# Redesigning a minibinder for a putative cysteine synthase

The target is a putative cysteine synthase from Sinorhizobium fredii.

Target sequence: MLHTTVTQLIGQTPVMSIDVPGRNATLVLKIEKNNPGGSMKDRMARSMVIAALQDGRLPPGGTIVESSSGNTGTGLALAALEFGLRFIAVVDHHAAPDKIRMMRALGAEIRYVEGDFREDEVAVVERQRLAAQLGAQLPGALFMNQSDNPANPEGYTGLVDELVAQLPDGIDAFVGCVGTGGSMTGISQRLKRNNPAVRTIAVEPAGSIVFGKPGHPYYQSGTGTPAGDEVGKVLDYGCIDEGVQVTDTQAFETARYIARRKGLLVGGSTGGAIYKALEFIGAGKLTGTVVTTVADGGEKYLGTIFDEEWMAKRRLLDPAIAAQLDGWLFGKARAA

Starting binder sequence: SPEELFRQAYKYLLMGRFEEALKRLEEVVKENPDHPRALYNIALVHFWQGNTEKSIETFERAIEVDPSNVLYWAWLAFLLYQTGRPEEARKVLEEGLQRFPESERLKELLERLKKE

Computed backbone of the complex, before any changes:
Amino acid sequence: MLHTTVTQLIGQTPVMSIDVPGRNATLVLKIEKNNPGGSMKDRMARSMVIAALQDGRLPPGGTIVESSSGNTGTGLALAALEFGLRFIAVVDHHAAPDKIRMMRALGAEIRYVEGDFREDEVAVVERQRLAAQLGAQLPGALFMNQSDNPANPEGYTGLVDELVAQLPDGIDAFVGCVGTGGSMTGISQRLKRNNPAVRTIAVEPAGSIVFGKPGHPYYQSGTGTPAGDEVGKVLDYGCIDEGVQVTDTQAFETARYIARRKGLLVGGSTGGAIYKALEFIGAGKLTGTVVTTVADGGEKYLGTIFDEEWMAKRRLLDPAIAAQLDGWLFGKARAA
Amino acid sequence: SPEELFRQAYKYLLMGRFEEALKRLEEVVKENPDHPRALYNIALVHFWQGNTEKSIETFERAIEVDPSNVLYWAWLAFLLYQTGRPEEARKVLEEGLQRFPESERLKELLERLKKE
Repeated sequence: MLHTTVTQLIGQTPVMSIDVPGRNATLVLKIEKNNPGGSMKDRMARSMVIAALQDGRLPPGGTIVESSSGNTGTGLALAALEFGLRFIAVVDHHAAPDKIRMMRALGAEIRYVEGDFREDEVAVVERQRLAAQLGAQLPGALFMNQSDNPANPEGYTGLVDELVAQLPDGIDAFVGCVGTGGSMTGISQRLKRNNPAVRTIAVEPAGSIVFGKPGHPYYQSGTGTPAGDEVGKVLDYGCIDEGVQVTDTQAFETARYIARRKGLLVGGSTGGAIYKALEFIGAGKLTGTVVTTVADGGEKYLGTIFDEEWMAKRRLLDPAIAAQLDGWLFGKARAA
Repeated sequence: SPEELFRQAYKYLLMGRFEEALKRLEEVVKENPDHPRALYNIALVHFWQGNTEKSIETFERAIEVDPSNVLYWAWLAFLLYQTGRPEEARKVLEEGLQRFPESERLKELLERLKKE
């Protein structure tokens, strides 16, 4: 297909399998890092902007505003360029410099929240407050409000349609990260409408409050709900069979492992989802075709997850994780 | 039903499946050629597909059917400007402002044109 716009390149992402033959399972990775903005958020960003233009909440040449220091911001910058809009990204000073540069290269206006935050703190509440304020005060502006926008989860229904076509023998389980709840809700609802028996497992960082556990700081970006923030209103708990936590060490060591063993650079939240998918497969809790998403690429984390000194300073290295993964993936089978 | 076709089109729009959305919207217009909401969405889809001349024509038709919706005037002027037709955009904005003298959106668009 010859496409004429960059947002037409969103979706139709490939799948890659990792067989786990000793466990009667195949882990299928939906490669959402191949979207033009580098993440699955491109789908929801396009969806939210189209909905607002279609229903008149957003005028032609208007301004979109969102609280994002990462993938949602990049996706919205792409959509703003295509649809002739201005975009204000509200960020904090913990935002990765390369993510800020990417949004600026796509024409985004960057607005920083005031205040000093420790490295392991998340300023989501202050970013959301400023984004809402700008959306209400600037003429022709609209706060996209991804955590409470039904066009967010609806942006992922096409992902499921692709999966069904790519995996005609069926899908037995989906293991996905939960941040706002948009992708987890949109994917899980659509999968269960197709097959009510599909297992859906939501993965949050240890320290995230989505499933009622005590809050504490965590390093995983683009996922979870920190203490003091509200769980996204778009999250439908009814379509989630189980919620589980993954530590930063488990997530980041798995991302590093997948890069070394499979040649696939994945982001931290993807490492967490893969870890939990393999843990459930290893325990015999999941069999058959188990799907997760490669929500973004590891290229964005070369200065953190893939930097030995960065990991060591934060006490995130644990060689036991690689040994666990070896046991699950290769199965100490008597192949030799 | 036309309401069901609209819901189907909306879901396709959110997926970026513009051809499928357009097919449903055109079926609505087949049954009611003067349906302003369907014309509006058809015009948007044409714009998003790069069919700018057809988008402009469809917005002109939407204004003819329902001249009371300031958003159609704003879109038409915006598209004319975006495609290098600033004098036509100015004329649309001036005519729109006669109808909607309090429209901050039309005033803002006209001010942008003056800066160029």

Every structure and every change in binding described here is a computational prediction, not a laboratory measurement.

## The rim and the contacts around target Gln54

Step 1 makes the binder replacements Arg7Leu and Gln82Arg, and predicted binding is essentially unchanged. Position 7, in helix 1, has no lasting contact with the target in either form. In helix 5, Gln82 also stays clear, while the longer arginine only grazes target Gly84. The starting design remains the parent, the best design so far, on which the next step builds.

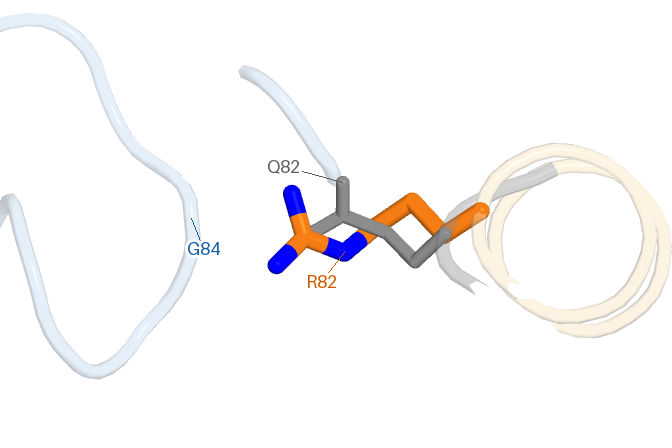
Gln82Arg near target Gly84, with the old side chain in gray, the new one in orange and the target in blue. Here and below, any dashes link polar atoms that lie close in one sampled model; only those that persist from model to model count as bonds in the text.

Step 2 combines Tyr10Asn with Asn41Tyr and gives a poorer predicted binder. In the parent, Tyr10 of helix 1 lies against target Gln54, and Asn41 of helix 3 hydrogen-bonds to it. The replacements trade these roles, so that Asn10 makes the bond and Tyr41 only packs. Binder Leu14 also loses touch with target Ile50, although other contacts appear. The placement of polar and aromatic groups around the glutamine may therefore matter. Neither replacement is kept.

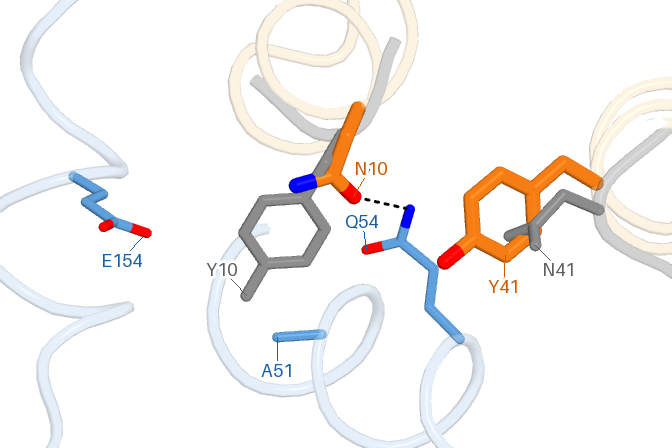
Tyr10Asn and Asn41Tyr with target Ala51, Gln54 and Glu154.

With Arg37Lys and Gln82Arg in step 3, predicted affinity increases slightly. Neither position holds a stable contact before or after, so there is no direct explanation. Further along helix 3, binder Phe47 now meets target Phe83, and binder Gln49 gains a backbone hydrogen bond to target Thr4, which suggests a small shift in how the binder sits. Both replacements pass into the new parent.

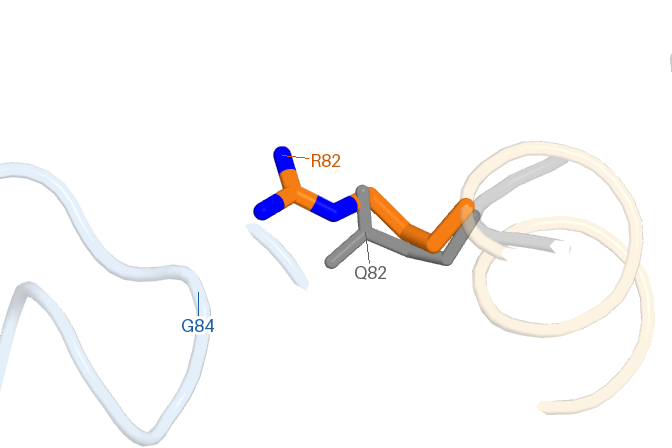
Gln82Arg and target Gly84.

## Binder helices 1 and 3

In step 4, Met15Leu and Lys37Arg are computed to be slightly unfavorable. Met15, in helix 1, lies against target Gly158 and hydrogen-bonds through its backbone to target Arg46. Leucine keeps both contacts and adds target Gly155, while Arg37 just brushes target Gln54. The contacts that binder Phe47 and Gln49 gained in step 3 disappear. Either replacement could be responsible, and the parent stands.

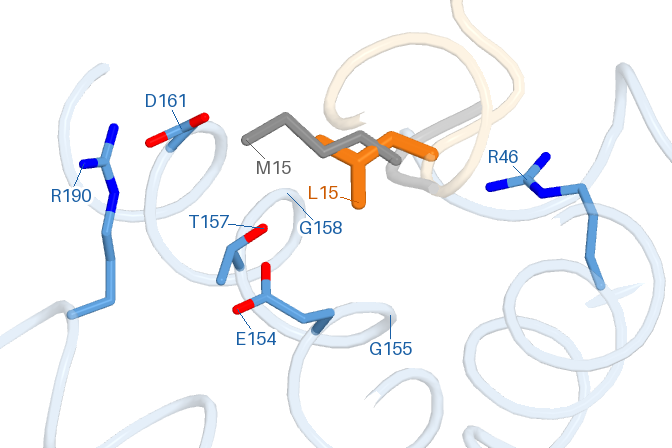
Met15Leu among target Arg46, Gly155, Thr157 and Gly158.

Step 5 pairs Lys37Arg with Asn41Asp, and predicted binding is improved. Arg37 makes no persistent contact, whereas Asp41 hydrogen-bonds to target Gln54, as the asparagine did. A charged carboxylate generally accepts hydrogen bonds more strongly than a neutral amide, which is a plausible source of the gain, though the pair does not isolate it. In helix 7, binder Arg105 also moves its hydrogen bond from the backbone of target Pro60 to that of Gly56. Both replacements are carried forward, returning position 37 to its original arginine.

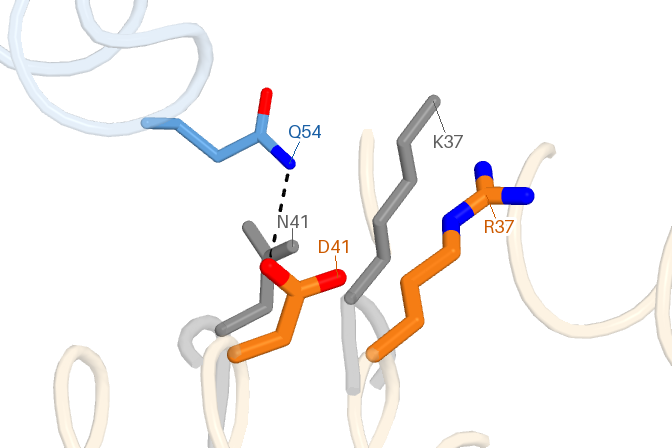
Asn41Asp and Lys37Arg with target Gln54.

Step 6, Phe6Leu with Asp41Asn, probably reduces predicted binding. Position 6 stays off the target with either side chain, and Asn41 still bonds to target Gln54. The result is uncertain, but it fits a preference for the charged acceptor. An indirect effect of shrinking Phe6 is also possible. The parent is retained.

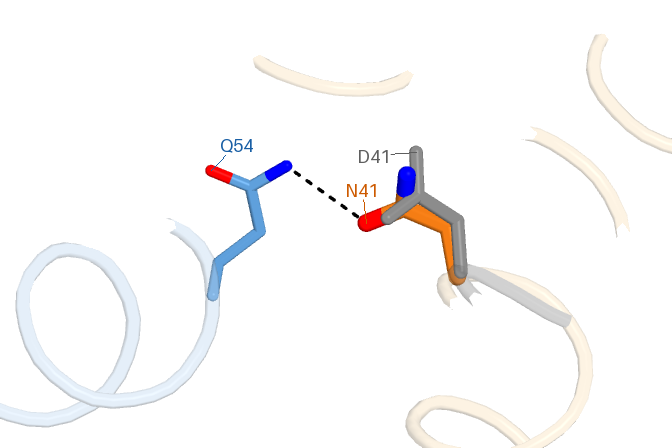
Asp41Asn beside target Gln54.

## The target's Pro60 loop and helical surface

Predicted affinity decreases in step 7, which combines Asp41Asn and Arg112Tyr. Binder Arg112, in helix 7, hydrogen-bonds to the backbone of target Gly61, though it lies near the like charge of target Arg86. Tyrosine makes no lasting contact, removing the bond along with any repulsion. Asn41 keeps its bond to target Gln54, but without a charge. Both changes may contribute, and both are dropped.

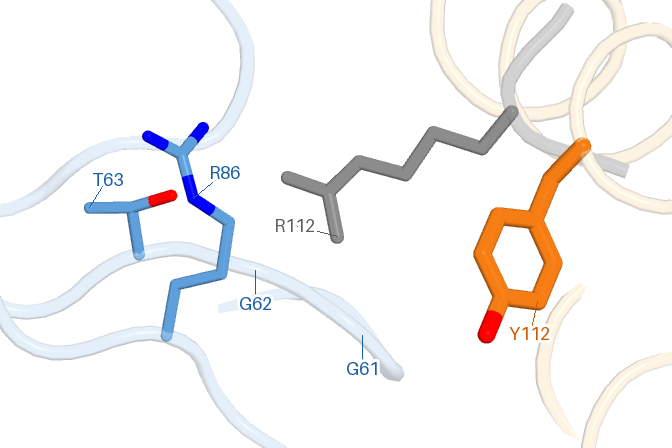
Arg112Tyr with target Gly61, Gly62, Thr63 and Arg86.

Step 8 introduces Met15Arg and Leu109Tyr, and the result is a poorer predicted binder. Arg15 keeps the methionine's contacts and adds salt bridges to target Glu154 and Asp161 and a hydrogen bond to Thr157. Tyr109 rests on target Pro60, which the leucine hardly reached, and bonds to its backbone. However, Arg15 approaches the positive charge of target Arg190, binder Trp48 loses target Leu53, and binder Arg112 loses its bond to target Gly61. These costs may outweigh the new polar contacts, which must also compete with water. The parent stays.

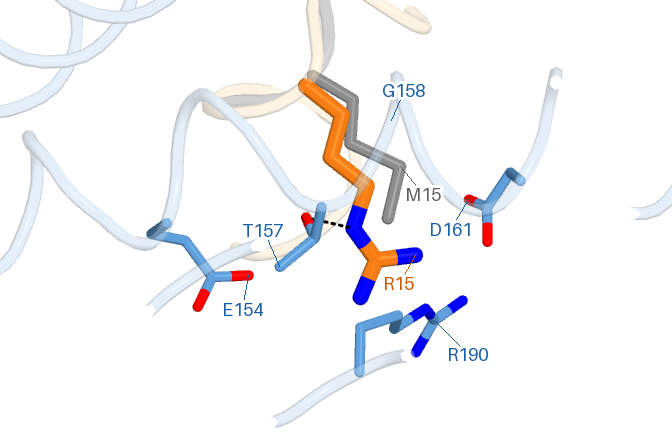
Met15Arg among target Glu154, Thr157, Asp161 and Arg190.

Asp41Asn and Ala74Gly, in step 9, are computed to be unfavorable and are discarded. Ala74 in helix 5 sets its methyl group against the ring of target Pro60. Glycine gives up most of that contact and also tends to destabilize helices. Asn41 again preserves the bond to target Gln54. Its poor showing with three different partners, once uncertainly, points toward aspartate at this position without proving the case.

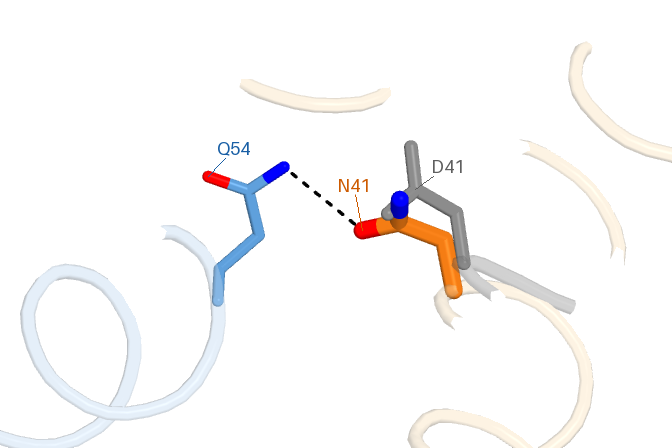
Asp41Asn and target Gln54.

## The surface around target Leu53 and its edges

Step 10 makes Trp48Tyr and Lys115Glu, and predicted affinity increases. Trp48, in helix 3, covers a hydrophobic patch formed by target Ile50, Leu53 and Phe83. Tyrosine covers the same residues and also reaches target Gln54, packing against it and forming a hydrogen bond. Binder Tyr10 and Leu13 gain contacts with target Ala51 and Gln54, respectively, so the smaller ring may let helix 1 settle closer. Position 115 does not engage the target, which makes position 48 the likelier cause. Both replacements join the parent.

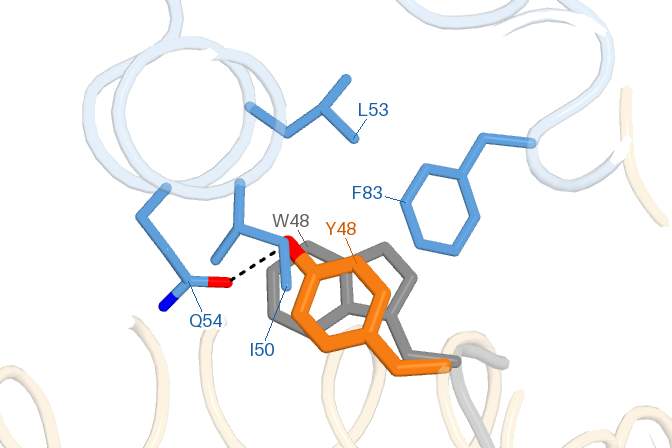
Trp48Tyr against target Ile50, Leu53, Gln54 and Phe83.

With Met15Asn and Trp75Leu in step 11, predicted binding is sharply reduced. Trp75, in helix 5, spans target Leu53 and Pro60, but leucine reaches only the proline. Binder Tyr40 also loses its hydrogen bond to the backbone of target Leu53. Asn15 adds hydrogen bonds to target Thr157 and the backbones of Glu154 and Gly158, yet these do not rescue the design. The lost aromatic contact is a likely cause, although this step cannot separate the two replacements. Neither is kept.

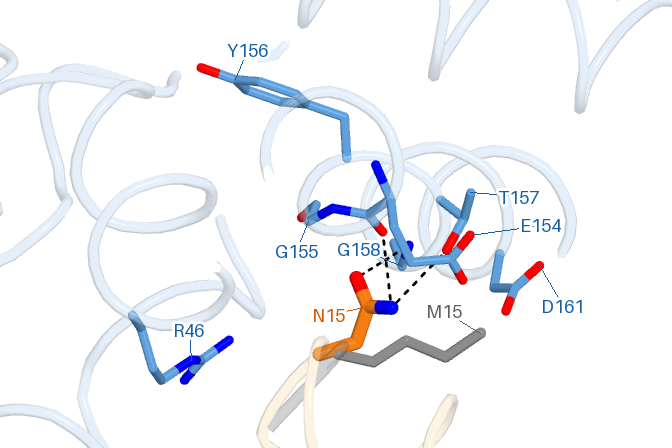
Met15Asn with target Arg46, Glu154, Thr157 and Gly158.

Step 12, Gln49Glu with Thr52Asp, leaves predicted binding about the same. Binder residue 49 bonds to target Thr4 through its backbone, which glutamate supplies just as well, and position 52 in helix 4 remains out of contact. A salt bridge appears between binder Lys11 and target Glu154 without evident benefit, and the parent is unchanged.

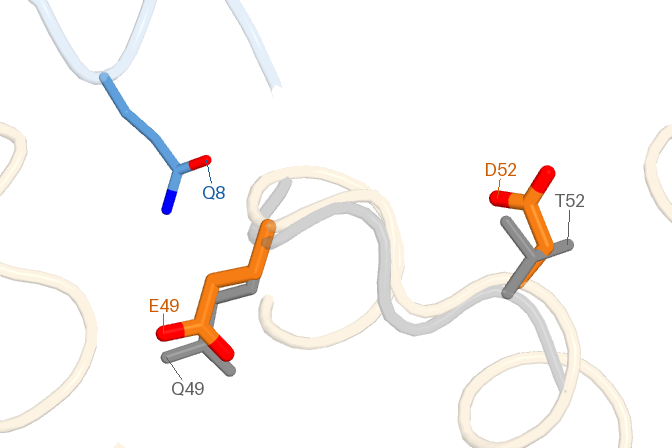
Gln49Glu and Thr52Asp near target Gln8.

## The target helix from Glu154 to Asp161

Step 13 repeats Met15Arg and Leu109Tyr on the current parent, and this time the pair is computed to be neutral. Arg15 adds a salt bridge to target Asp161 and a hydrogen bond to Thr157, still near target Arg190, and Tyr109 again bonds to the backbone of target Pro60. The losses at binder positions 48 and 112 seen in step 8 do not recur, perhaps because position 48 now holds tyrosine. The pair is not adopted, but it shows that the same replacements can fare differently in different parents.

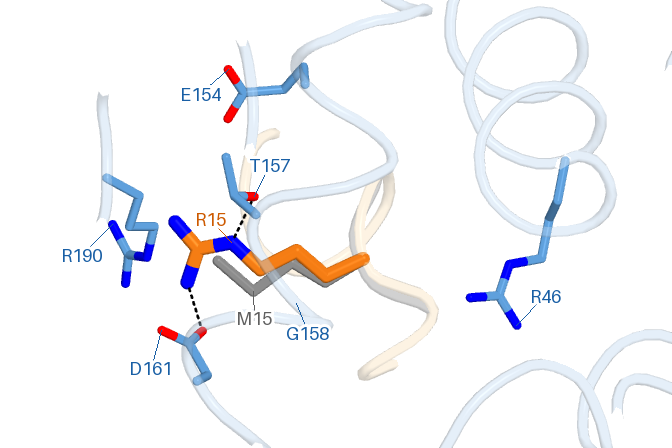
Met15Arg with target Arg46, Thr157, Asp161 and Arg190.

Step 14 tests Met15Arg alone, and predicted affinity hardly moves. Arginine preserves the methionine's contacts with target Arg46 and Gly158, bonds to Thr157, and forms salt bridges with Glu154 and Asp161. The cost of stripping water from these charges, together with repulsion from target Arg190, may cancel the gain. The parent keeps Met15.

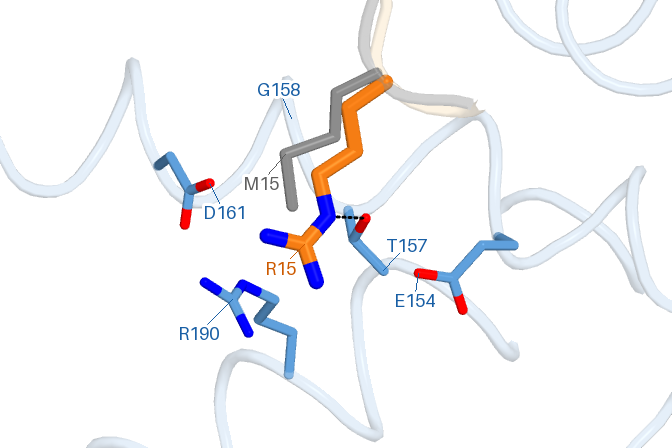
Met15Arg beside target Glu154, Gly158, Asp161 and Arg190.

## Nonpolar contacts across the interface

Tyr48Phe and Phe78Trp, in step 15, give a slightly better predicted binder. Phe48 retains target Ile50, Leu53 and Phe83 but gives up the tyrosine's contact and hydrogen bond with target Gln54, whose backbone now bonds to binder Tyr40. The hydroxyl thus seems dispensable, and the gain in step 10 may owe more to ring size. In helix 5, Trp78 lies on target Pro60, Gly61 and Gly84, as Phe78 did, and its broader ring may cover them more fully. The credit cannot be divided, and both replacements enter the parent.

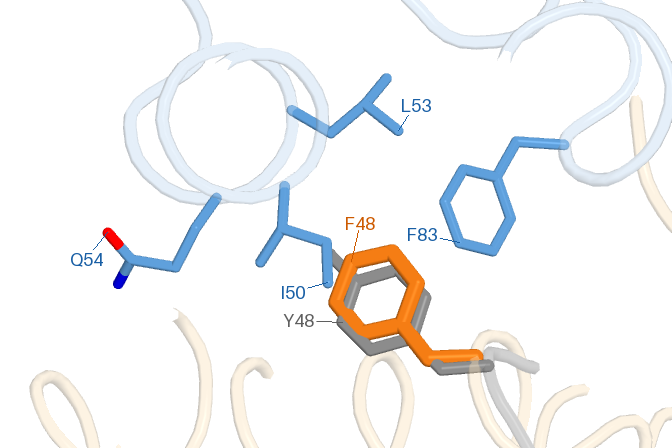
Tyr48Phe against target Ile50, Leu53, Gln54 and Phe83.

Step 16 makes the single replacement Trp75Leu, and predicted affinity decreases steeply. As in step 11, leucine holds target Pro60 but misses Leu53, and binder Tyr40 loses its bond to the Leu53 backbone. New contacts elsewhere do not compensate. The large indole appears necessary to bridge the target's helix and loop, and its removal is enough to account for the earlier drop without blaming Asn15. Trp75 stays.

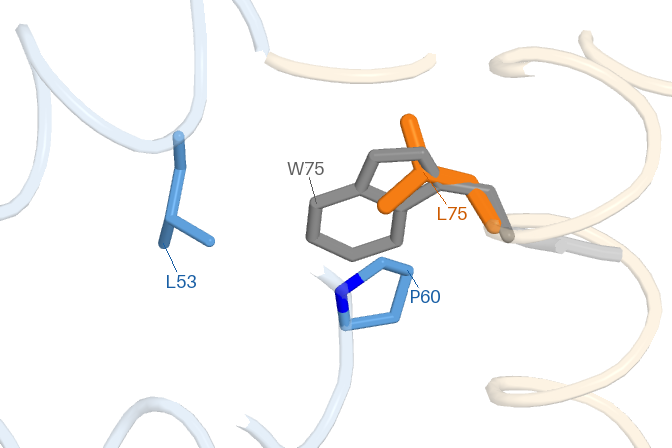
Trp75Leu with target Leu53 and Pro60.

In step 17, Met15Leu and Arg105Leu leave predicted binding effectively unchanged. Leu15 keeps target Arg46 and Gly158 while exchanging Thr157 for Gly155. Leu105 rests on target Pro59 as the arginine did, which suggests that this contact needs only a hydrocarbon surface. Neither replacement is adopted.

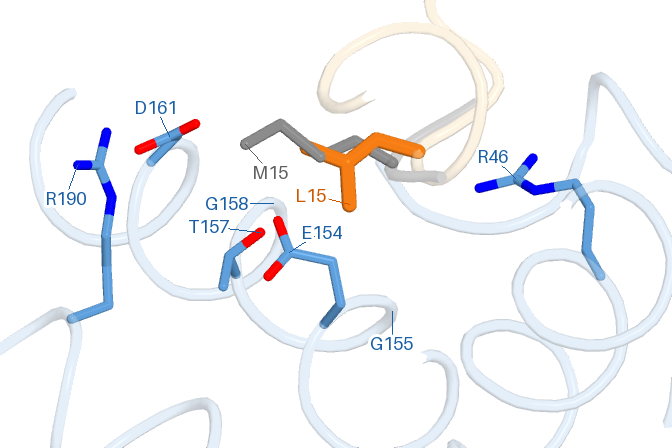
Met15Leu near target Arg46, Gly155, Thr157 and Gly158.

## The whole interface

The best design is the product of step 15, a far better predicted binder than the starting design. It carries Asn41Asp, Trp48Phe, Phe78Trp, Gln82Arg and Lys115Glu, and its interface is predicted with confidence.

Final binder sequence: SPEELFRQAYKYLLMGRFEEALKRLEEVVKENPDHPRALYDIALVHFFQGNTEKSIETFERAIEVDPSNVLYWAWLAWLLYRTGRPEEARKVLEEGLQRFPESERLKELLERLKEE

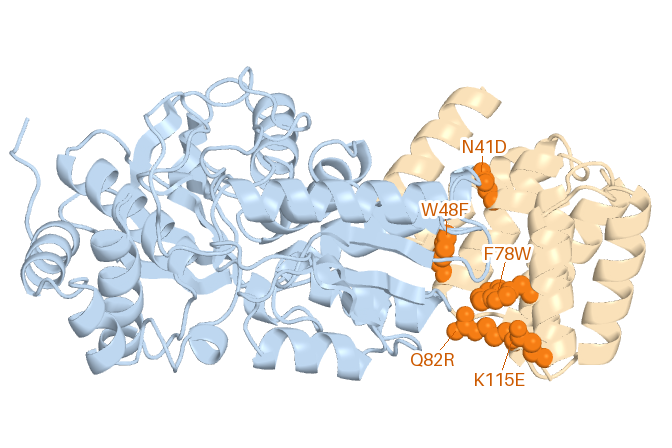
The final complex, with the target in pale blue, the binder in pale orange and the side chains that differ from the start as orange spheres.

For this target, the predictions favor aromatic cover over Ile50, Leu53, Phe83 and the Pro60 loop. The clearest requirement in the binder is tryptophan at position 75, with tyrosine or phenylalanine at 48 and a large aromatic ring at 78. Around target Gln54, they favor binder Asp41 as a hydrogen-bond acceptor, Tyr10 as a packing partner and Tyr40 bonded to the nearby backbone. Binder Ala74 and Arg112 appear worth keeping against the loop. Apart from Trp75, these preferences rest on paired replacements or on contacts alone.

Binder position 15 is more permissive, perhaps because its bond to target Arg46 uses the backbone, and extra salt bridges there bring no predicted gain. The changes to avoid are those that shrink the side chains covering target Leu53 and Pro60 or sacrifice hydrogen bonds to the backbone of target Leu53 and Gly61.